The target is an anti-sigma factor antagonist from a Leptospiraceae bacterium, possibly a single domain of it.

Target sequence: MSSDFNEEAEILSVVIQSGELLAIRLNEDLKMENAPEFFEGFQQALEDTHSTVVVDFSRIRFVDSSGVGILLKCAHSIRNRGGRFRILGLSRALLSVFKLAGLLKIFEVMENEQAQKEYPALFE

Starting nanobody: QVQLQESGGGLVQAGGSLRLSCAASGSIGSIFALGWYRQAPGKLRELVAAIVVLGVTNYADSVKGRFTISRDNAKNTVYLQMNSLKAEDTAVYYCNALFTSRREYHNYWGQGTQVTVSS

Structure prediction before any mutation:
């Protein structure tokens, strides 16, 4: 199998990969059809030194139940080693959905102002 | 369309227990999340408990260890077991269901069931 990895067309981009921080950005809605690809990309980007993972949702507007499942799997893997897993950049509509589903605390969702202060490279 | 019907509310003594049920009927898409919310007089509606995909549960801090959310997929029913009830648990309890279809979210609420805890 050849993997046609083009960073511009991939499901995620690695924005920060240094020190204790991994910051990645979703480029496509996260669904059953692409959740395995996201997980593989996440695993390839993750290093043993990373203790904080941030996932930027600013480019997407939909996540199905399989997408939530894969995000939970990623979050569990980080938290099992004492790390933090956080989501930021949710659209207003998607934030409402996450709030109704009780996902804000589960994913430690960041407010946009806080995210801009802590991770300015994601907003450039 | 989906309809949600709550049952199991009522009057109970402090320290007692109740089990709420919420049955879903109609054209059901893929389940995204199921949950219970409550609203006391003069307060905003708040999350009590939710089940998301793969059975992962989330509880309000005020009910952890006392309340248990569960579901029966065969009956399209979600339950809230409420133990060690306190006066502060008095509220209308609402069932909430989020389904997905065609990259859209479909949000449904039940009519609510009153829970009253007497001291």
């Amino acid at each position: 199998m050849s993997s046609d990895f083009n960073e511009e067309a991939e499901i995620l981009s690695v924005v920060i990969q240094s020190g204790e921080l991994l910051a990645i950005r979703l480029n496509e809605d996260l669904k059953m059809e692409n959740a395995p690809e996201f997980f593989e990309g996440f695993q390839q980007a993750l290093e043993d030194t990373h203790s904080t993972v941030v996932v930027d949702f600013s480019r997407i507007r939909f996540v199905d139940s399989s997408g939530v499942g894969i995000l939970l799997k990623c979050a569990h893997s980080i938290r099992n080693r004492g790390g933090r897993f956080r989501i930021l950049g949710l659209s207003r509509a998607l934030l409402s959905v996450f709030k109704l589903a009780g996902l804000l605390k589960i994913f430690e969702v960041m407010e946009n102002e806080q995210a801009q202060k802590e991770y300015p490279a994601l907003f450039e | 369309q989906v309809q949600l019907q709550e049952s199991g509310g009522g009057l109970v003594q402090a320290g007692g227990s109740l089990r709420l049920s919420c049955a879903a009927s109609g054209s059901i898409g893929s389940i995204f999340a199921l949950g219970w919310y409550r609203q006391a007089p003069g307060k905003l509606r708040e999350l009590v408990a939710a089940i998301v995909v793969l059975g992962v549960t989330n509880y309000a801090d005020s009910v952890k260890g006392r309340f248990t959310i569960s579901r029966d997929n065969a009956k399209n029913t979600v339950y809230l077991q409420m133990n060690s009830l306190k006066a502060e648990d008095t509220a209308v309890y609402y069932c909430n269901a989020l389904f997905t279809s065609r990259r859209e979210y479909h949000n449904y609420w039940g009519q609510g069931t009153q829970v009253t805890v007497s001291s």

The site was largely hydrophobic, built from helical residues including Val68, Leu72, Val97, Leu100, Ala101 and Leu103, with loops contributing Phe62 and the charged Asp29 and Lys31. Both chains are numbered sequentially, without an antibody scheme. All structures and binding outcomes here were computed, and nothing was measured. Each variant was made from the best design so far, called the parent, and every replacement was in the nanobody.

## Variant 1: L98D and Y105R

L98D with Y105R was predicted to diminish binding severely. In the parent's CDR3, Leu98 lay against target Leu100 and Ala101, while Tyr105 covered target Phe62, Leu94 and Val97 and hydrogen-bonded to the Val63 backbone. The variant could not be placed reliably. Charges probably suited these greasy surfaces poorly, though either replacement could have been responsible.

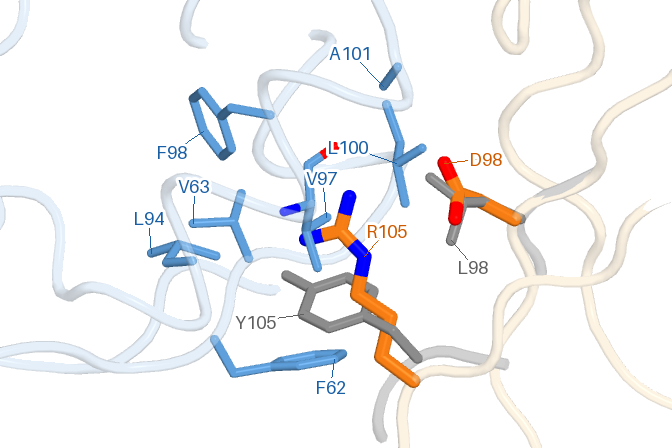
L98D and Y105R laid onto the parent's pose near target Phe62, Val97 and Leu100, with old side chains gray, new ones orange and target residues blue. Throughout, dashed lines are the polar contacts of just the one model drawn; the text goes by what most predictions agree on, which may be fewer bonds.

## Variant 2: L98G

According to the prediction, the L98G variant bound far worse than the parent. Removing the side chain that met target Leu100 and Ala101 left no convincing binding mode. The leucine probably supplied essential hydrophobic packing, and glycine may also have loosened CDR3.

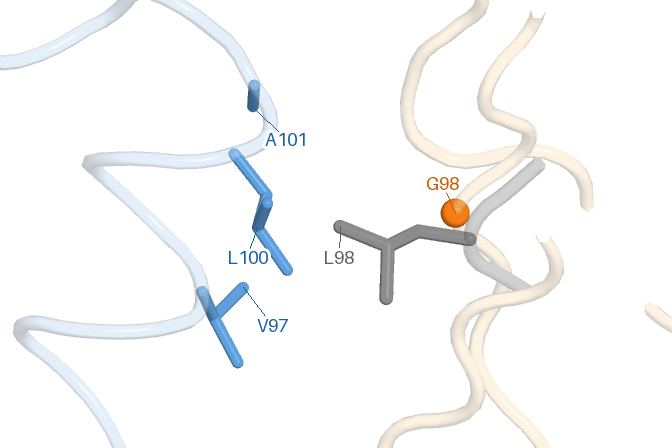
L98G beside target Val97, Leu100 and Ala101.

## Variant 3: R103Q and Y105N

R103Q with Y105N was computed to be unfavorable. Gln103 kept Arg103's contact with target Phe62 without crowding the like-charged Lys31. Asn105 still reached target Phe62 and Val97 but lost Leu94 and the Val63 hydrogen bond. Those losses may have outweighed both the charge relief and new contacts from CDR2 Leu54 to target Gly69 and Lys73.

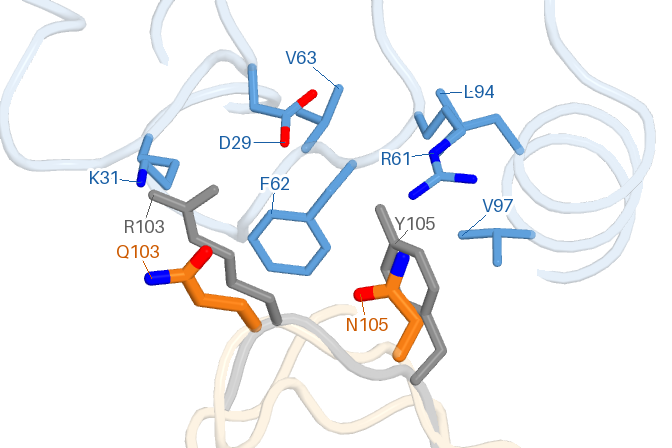
R103Q and Y105N among target Lys31, Phe62, Val63, Leu94 and Val97.

## Variant 4: L98Y and R103H

Given L98Y and R103H, the variant was expected to fall far short of the parent. No dependable complex emerged. Tyrosine may have been too bulky for the leucine's place against target Leu100 and Ala101, but a cost from histidine near target Lys31 and Phe62 could not be excluded.

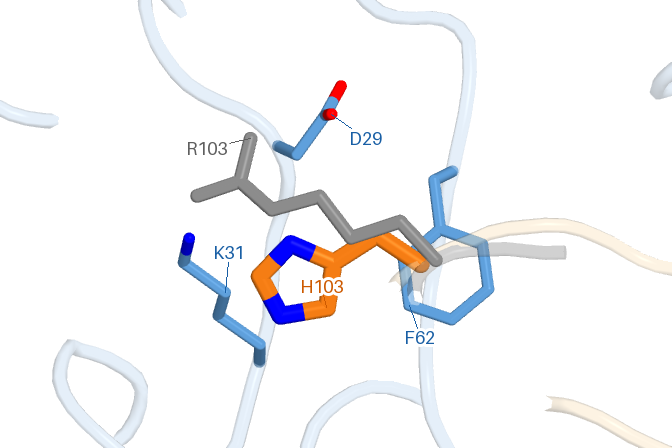
R103H near target Asp29, Lys31 and Phe62.

## Variant 5: T100G and R103K

The predicted effect of T100G with R103K was much weaker binding. The nanobody's Thr100 and Arg103 had both rested on target Phe62, and the variant's position was uncertain. Glycine removed one of those side chains while lysine kept the positive charge, and their effects could not be separated.

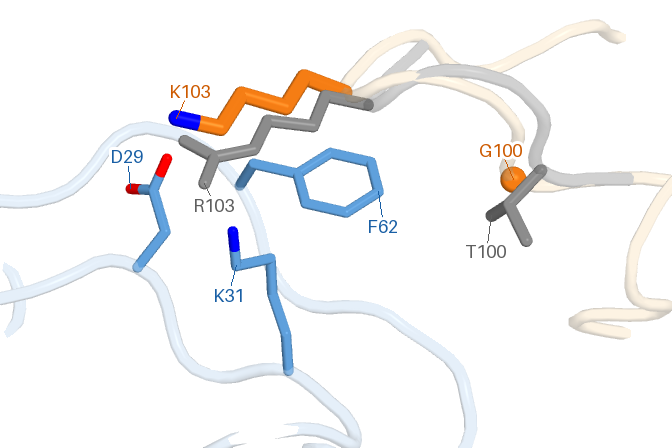
T100G and R103K near target Lys31 and Phe62.

## Variant 6: R103G

The R103G variant was modelled as about as good a binder as the parent. Glycine only grazed target Phe62 and no longer met Lys31. Lost packing and relieved repulsion may have cancelled, suggesting that the arginine contributed little overall.

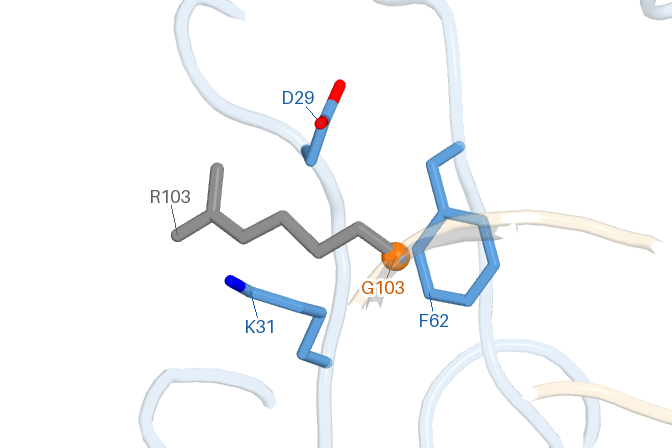
R103G beside target Asp29, Lys31 and Phe62.

## Variant 7: R103D

From what the model predicted, R103D likely enhanced binding. Aspartate kept the contact with target Phe62 and formed a salt bridge with Lys31, where arginine had set one positive charge against another. Since simply removing the side chain had been neutral, the new attraction was the probable source of the gain. This variant became the parent.

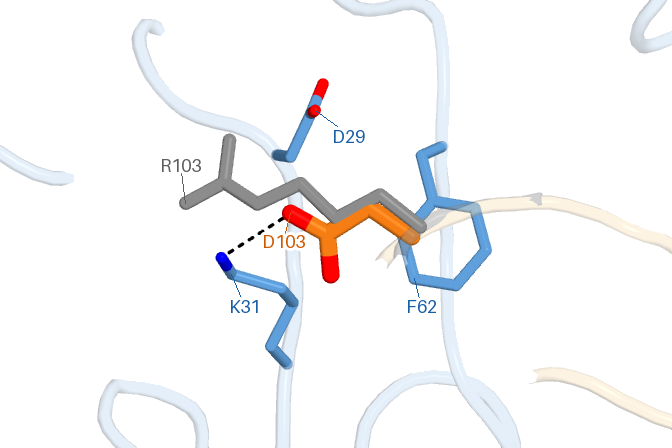
R103D with target Asp29, Lys31 and Phe62.

## Variant 8: N96Y and D103R

The variant with N96Y and D103R was predicted to bind worse than the parent. At the base of CDR3, Asn96 had only brushed target Leu100, whereas tyrosine packed against it and hydrogen-bonded to its backbone. However, Arg103 restored the repulsion with target Lys31, and framework Asp61 and Lys64 moved away from target Lys105, breaking Asp61's salt bridge. The reversion alone could plausibly account for the decline.

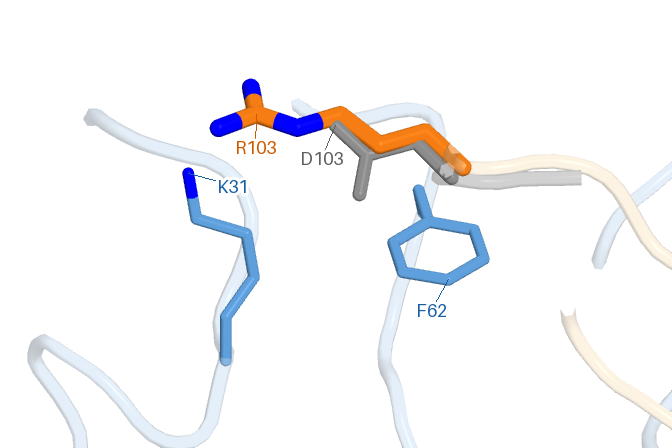
D103R beside target Lys31 and Phe62.

## Variant 9: Y105F and N107M

Y105F with N107M was strongly unfavorable in the model. Phe105 retained the packing on target Phe62, Leu94 and Val97 but lost the hydrogen bond to the Val63 backbone. In CDR3, Met107 lay against target Leu100, as Asn107 had. The missing hydroxyl was the obvious suspect, although the methionine was never tested alone.

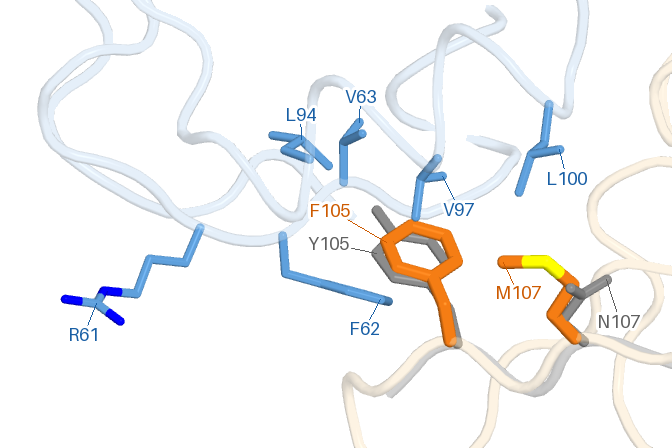
Y105F and N107M with target Phe62, Val63, Leu94, Val97 and Leu100.

## Variant 10: L54A and H106Y

With L54A and H106Y, the variant was expected to surpass the parent. CDR2 Leu54 had skimmed target Gly69, while alanine made no persistent contact, and neither histidine nor tyrosine at CDR3 position 106 engaged the target. Nanobody Asp103 also came close to the like-charged target Asp29. These contacts did not explain the gain. Both replacements were carried forward.

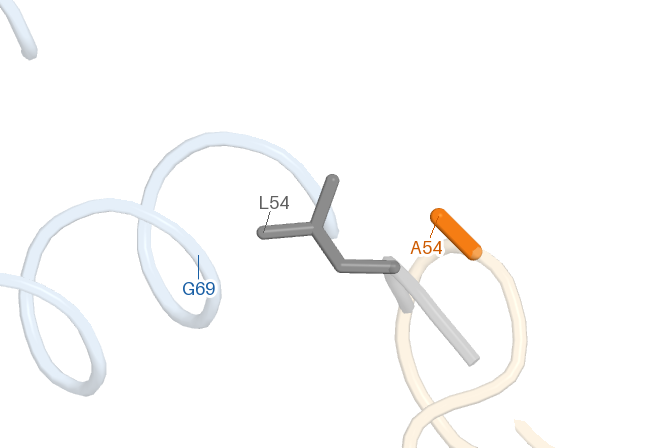
L54A near target Gly69.

## Variant 11: N96R and Y105L

N96R with Y105L was predicted to make binding much weaker. The complex could not be modelled with confidence. Leucine lacked the tyrosine's ring and its means of bonding to target Val63, while arginine brought a charge near the hydrophobic target Leu100. Either could have been disruptive.

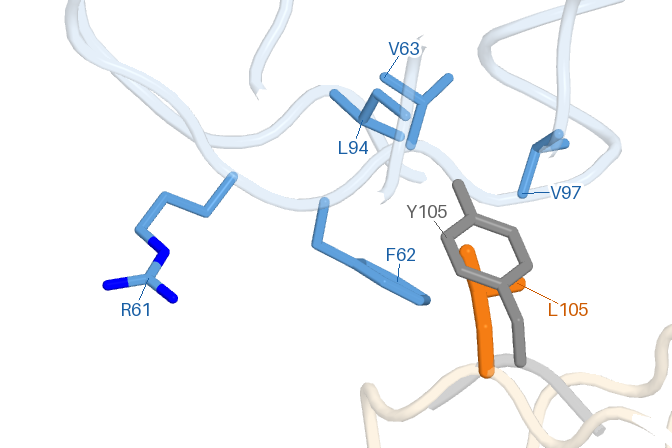
Y105L among target Phe62, Val63, Leu94 and Val97.

## Variant 12: A33W and E104L

The variant carrying A33W and E104L was computed to be a far worse binder than the parent. CDR1 Ala33 had sat against target Ala101. Tryptophan reached Leu100 as well, but the neighboring nanobody Phe32 lost target Ala101 and Leu103, suggesting crowding. In CDR3, Leu104 remained as marginal to target Phe62 as the glutamate had been.

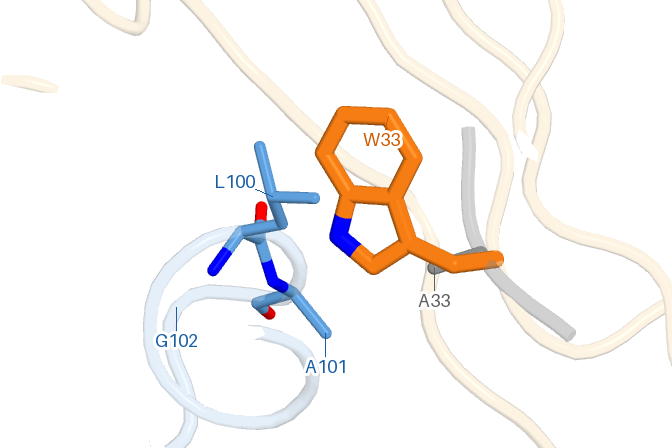
A33W against target Leu100, Ala101 and Gly102.

## Variant 13: D103W

As modelled, D103W diminished binding sharply. Tryptophan packed on target Lys31 and Phe62 and removed the like charge near Asp29, but gave up the Lys31 salt bridge. Charge pairing apparently mattered more here than hydrophobic area, though the contacts did not fully explain so large a drop.

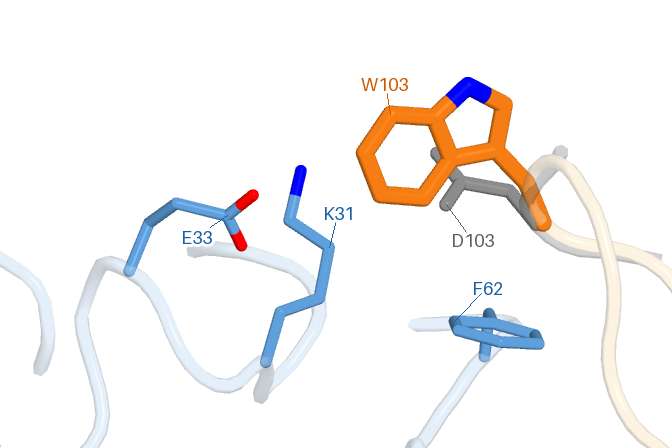
D103W beside target Lys31, Glu33 and Phe62.

## Variant 14: A33V

According to the prediction, the A33V variant bound far worse than the parent. Valine still met target Ala101, but nanobody Phe32 again lost Ala101 and Leu103. With even this modest enlargement so costly, the likeliest reading was that position 33 sat too close to the target to accept much more than a methyl group.

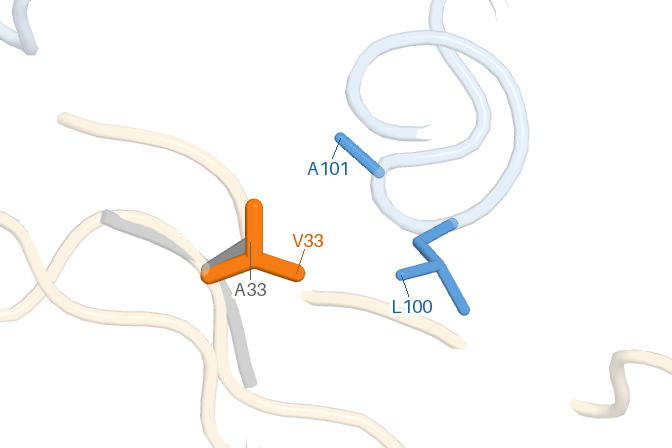
A33V against target Leu100 and Ala101.

## Variant 15: F32L

F32L was predicted to be unfavorable. The CDR1 phenylalanine had spanned target Asp64, Ser65, Val68, Ala101 and Leu103, whereas leucine reached only Ser65 and Val68. Nanobody Ser30 gained a hydrogen bond to target Ser65, and Asp103 moved away from target Asp29, but neither apparently made up for the broad aromatic ring.

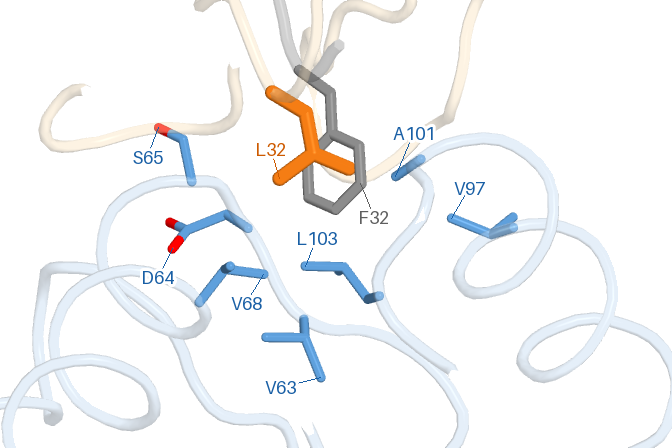
F32L among target Asp64, Ser65, Val68, Ala101 and Leu103.

## Variant 16: V56F

Given V56F, the variant was expected to outdo the parent. The CDR2 valine had touched only target Leu72, while phenylalanine extended to Leu103 and Ile106, probably covering this hydrophobic patch more completely. Nanobody Phe32 lost target Ala101 and Leu103 here too, so that loss alone was unlikely to explain the results at position 33. This variant became the parent.

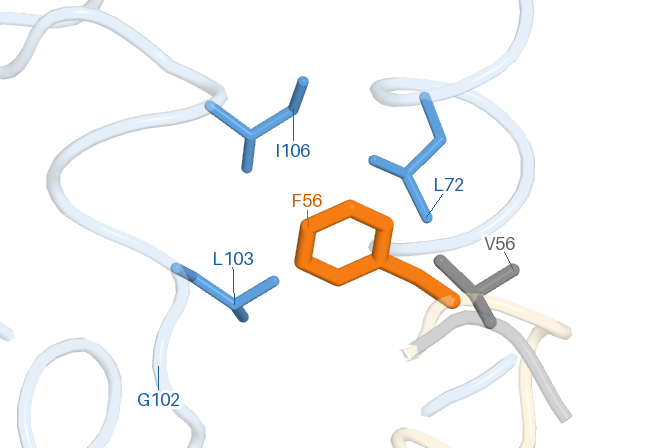
V56F with target Leu72, Leu103 and Ile106.

## Variant 17: V52M and D103L

The computed effect of V52M with D103L was weaker binding. In CDR2, Met52 kept the valine's contact with target Leu103 but exchanged Ala101 for Val68, and nanobody Asn58 gained contact with target Ile106. The nanobody's new Leu103 retained only target Phe62. Losing the Lys31 salt bridge was a plausible cause, leaving the methionine's effect unresolved.

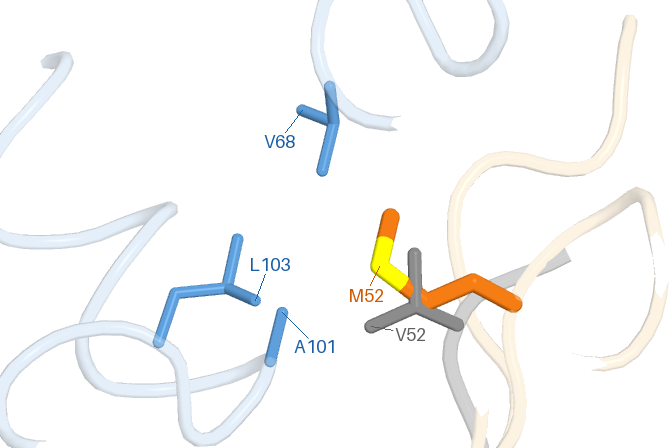
V52M near target Val68, Ala101 and Leu103.

## Variant 18: N96I

The N96I variant was modelled as a worse binder than the parent. Isoleucine packed more fully on target Leu100 than asparagine had, but other contacts disappeared: nanobody Tyr37 stopped packing on target Leu100, Ala33 on Ala101, and Asp103 on Lys31. The branched side chain may have nudged the surrounding interface out of place.

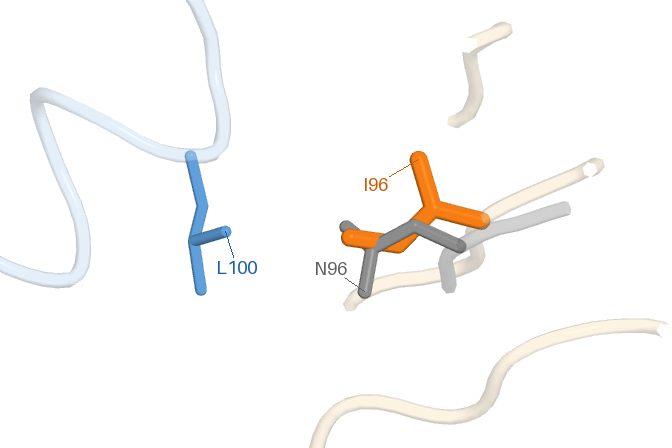
N96I beside target Leu100.

## The resulting design

The best design was the V56F variant, which also carried L54A, R103D and H106Y. It was predicted to bind far better than the starting nanobody, with a confidently modelled interface in which Ala54 now rested on target Val68.

Final sequence: QVQLQESGGGLVQAGGSLRLSCAASGSIGSIFALGWYRQAPGKLRELVAAIVVAGFTNYADSVKGRFTISRDNAKNTVYLQMNSLKAEDTAVYYCNALFTSRDEYYNYWGQGTQVTVSS

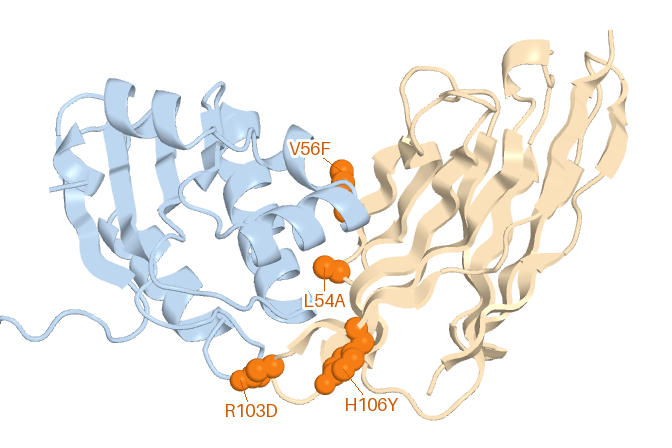
The final complex, with the target pale blue, the nanobody pale orange and side chains that differ from the start as orange spheres.

## What this target wants

The predictions favored a hydrophobic center with closely matched side-chain sizes. That meant leucine at nanobody position 98 against target Val97 and Leu100, a small alanine at 33 against target Ala101, and aromatic rings at 32, over target Ser65 and Val68, and at 56, over target Leu72, Leu103 and Ile106. Framework Tyr37 and Trp109 also enclosed target Leu100, but were never varied.

Around target Phe62, the predictions favored aspartate at nanobody position 103 to pair with target Lys31. They also pointed to tyrosine at 105, for both packing and the bond to the target's Val63 backbone, although every replacement there came with a second change.

The changes to avoid, by these predictions, were enlarging position 33, stripping the side chain from 98, shrinking the ring at 32 and trading the acid at 103 for a basic or hydrophobic residue. No variant with a larger residue at 96 improved either, even when that residue made better contact with target Leu100.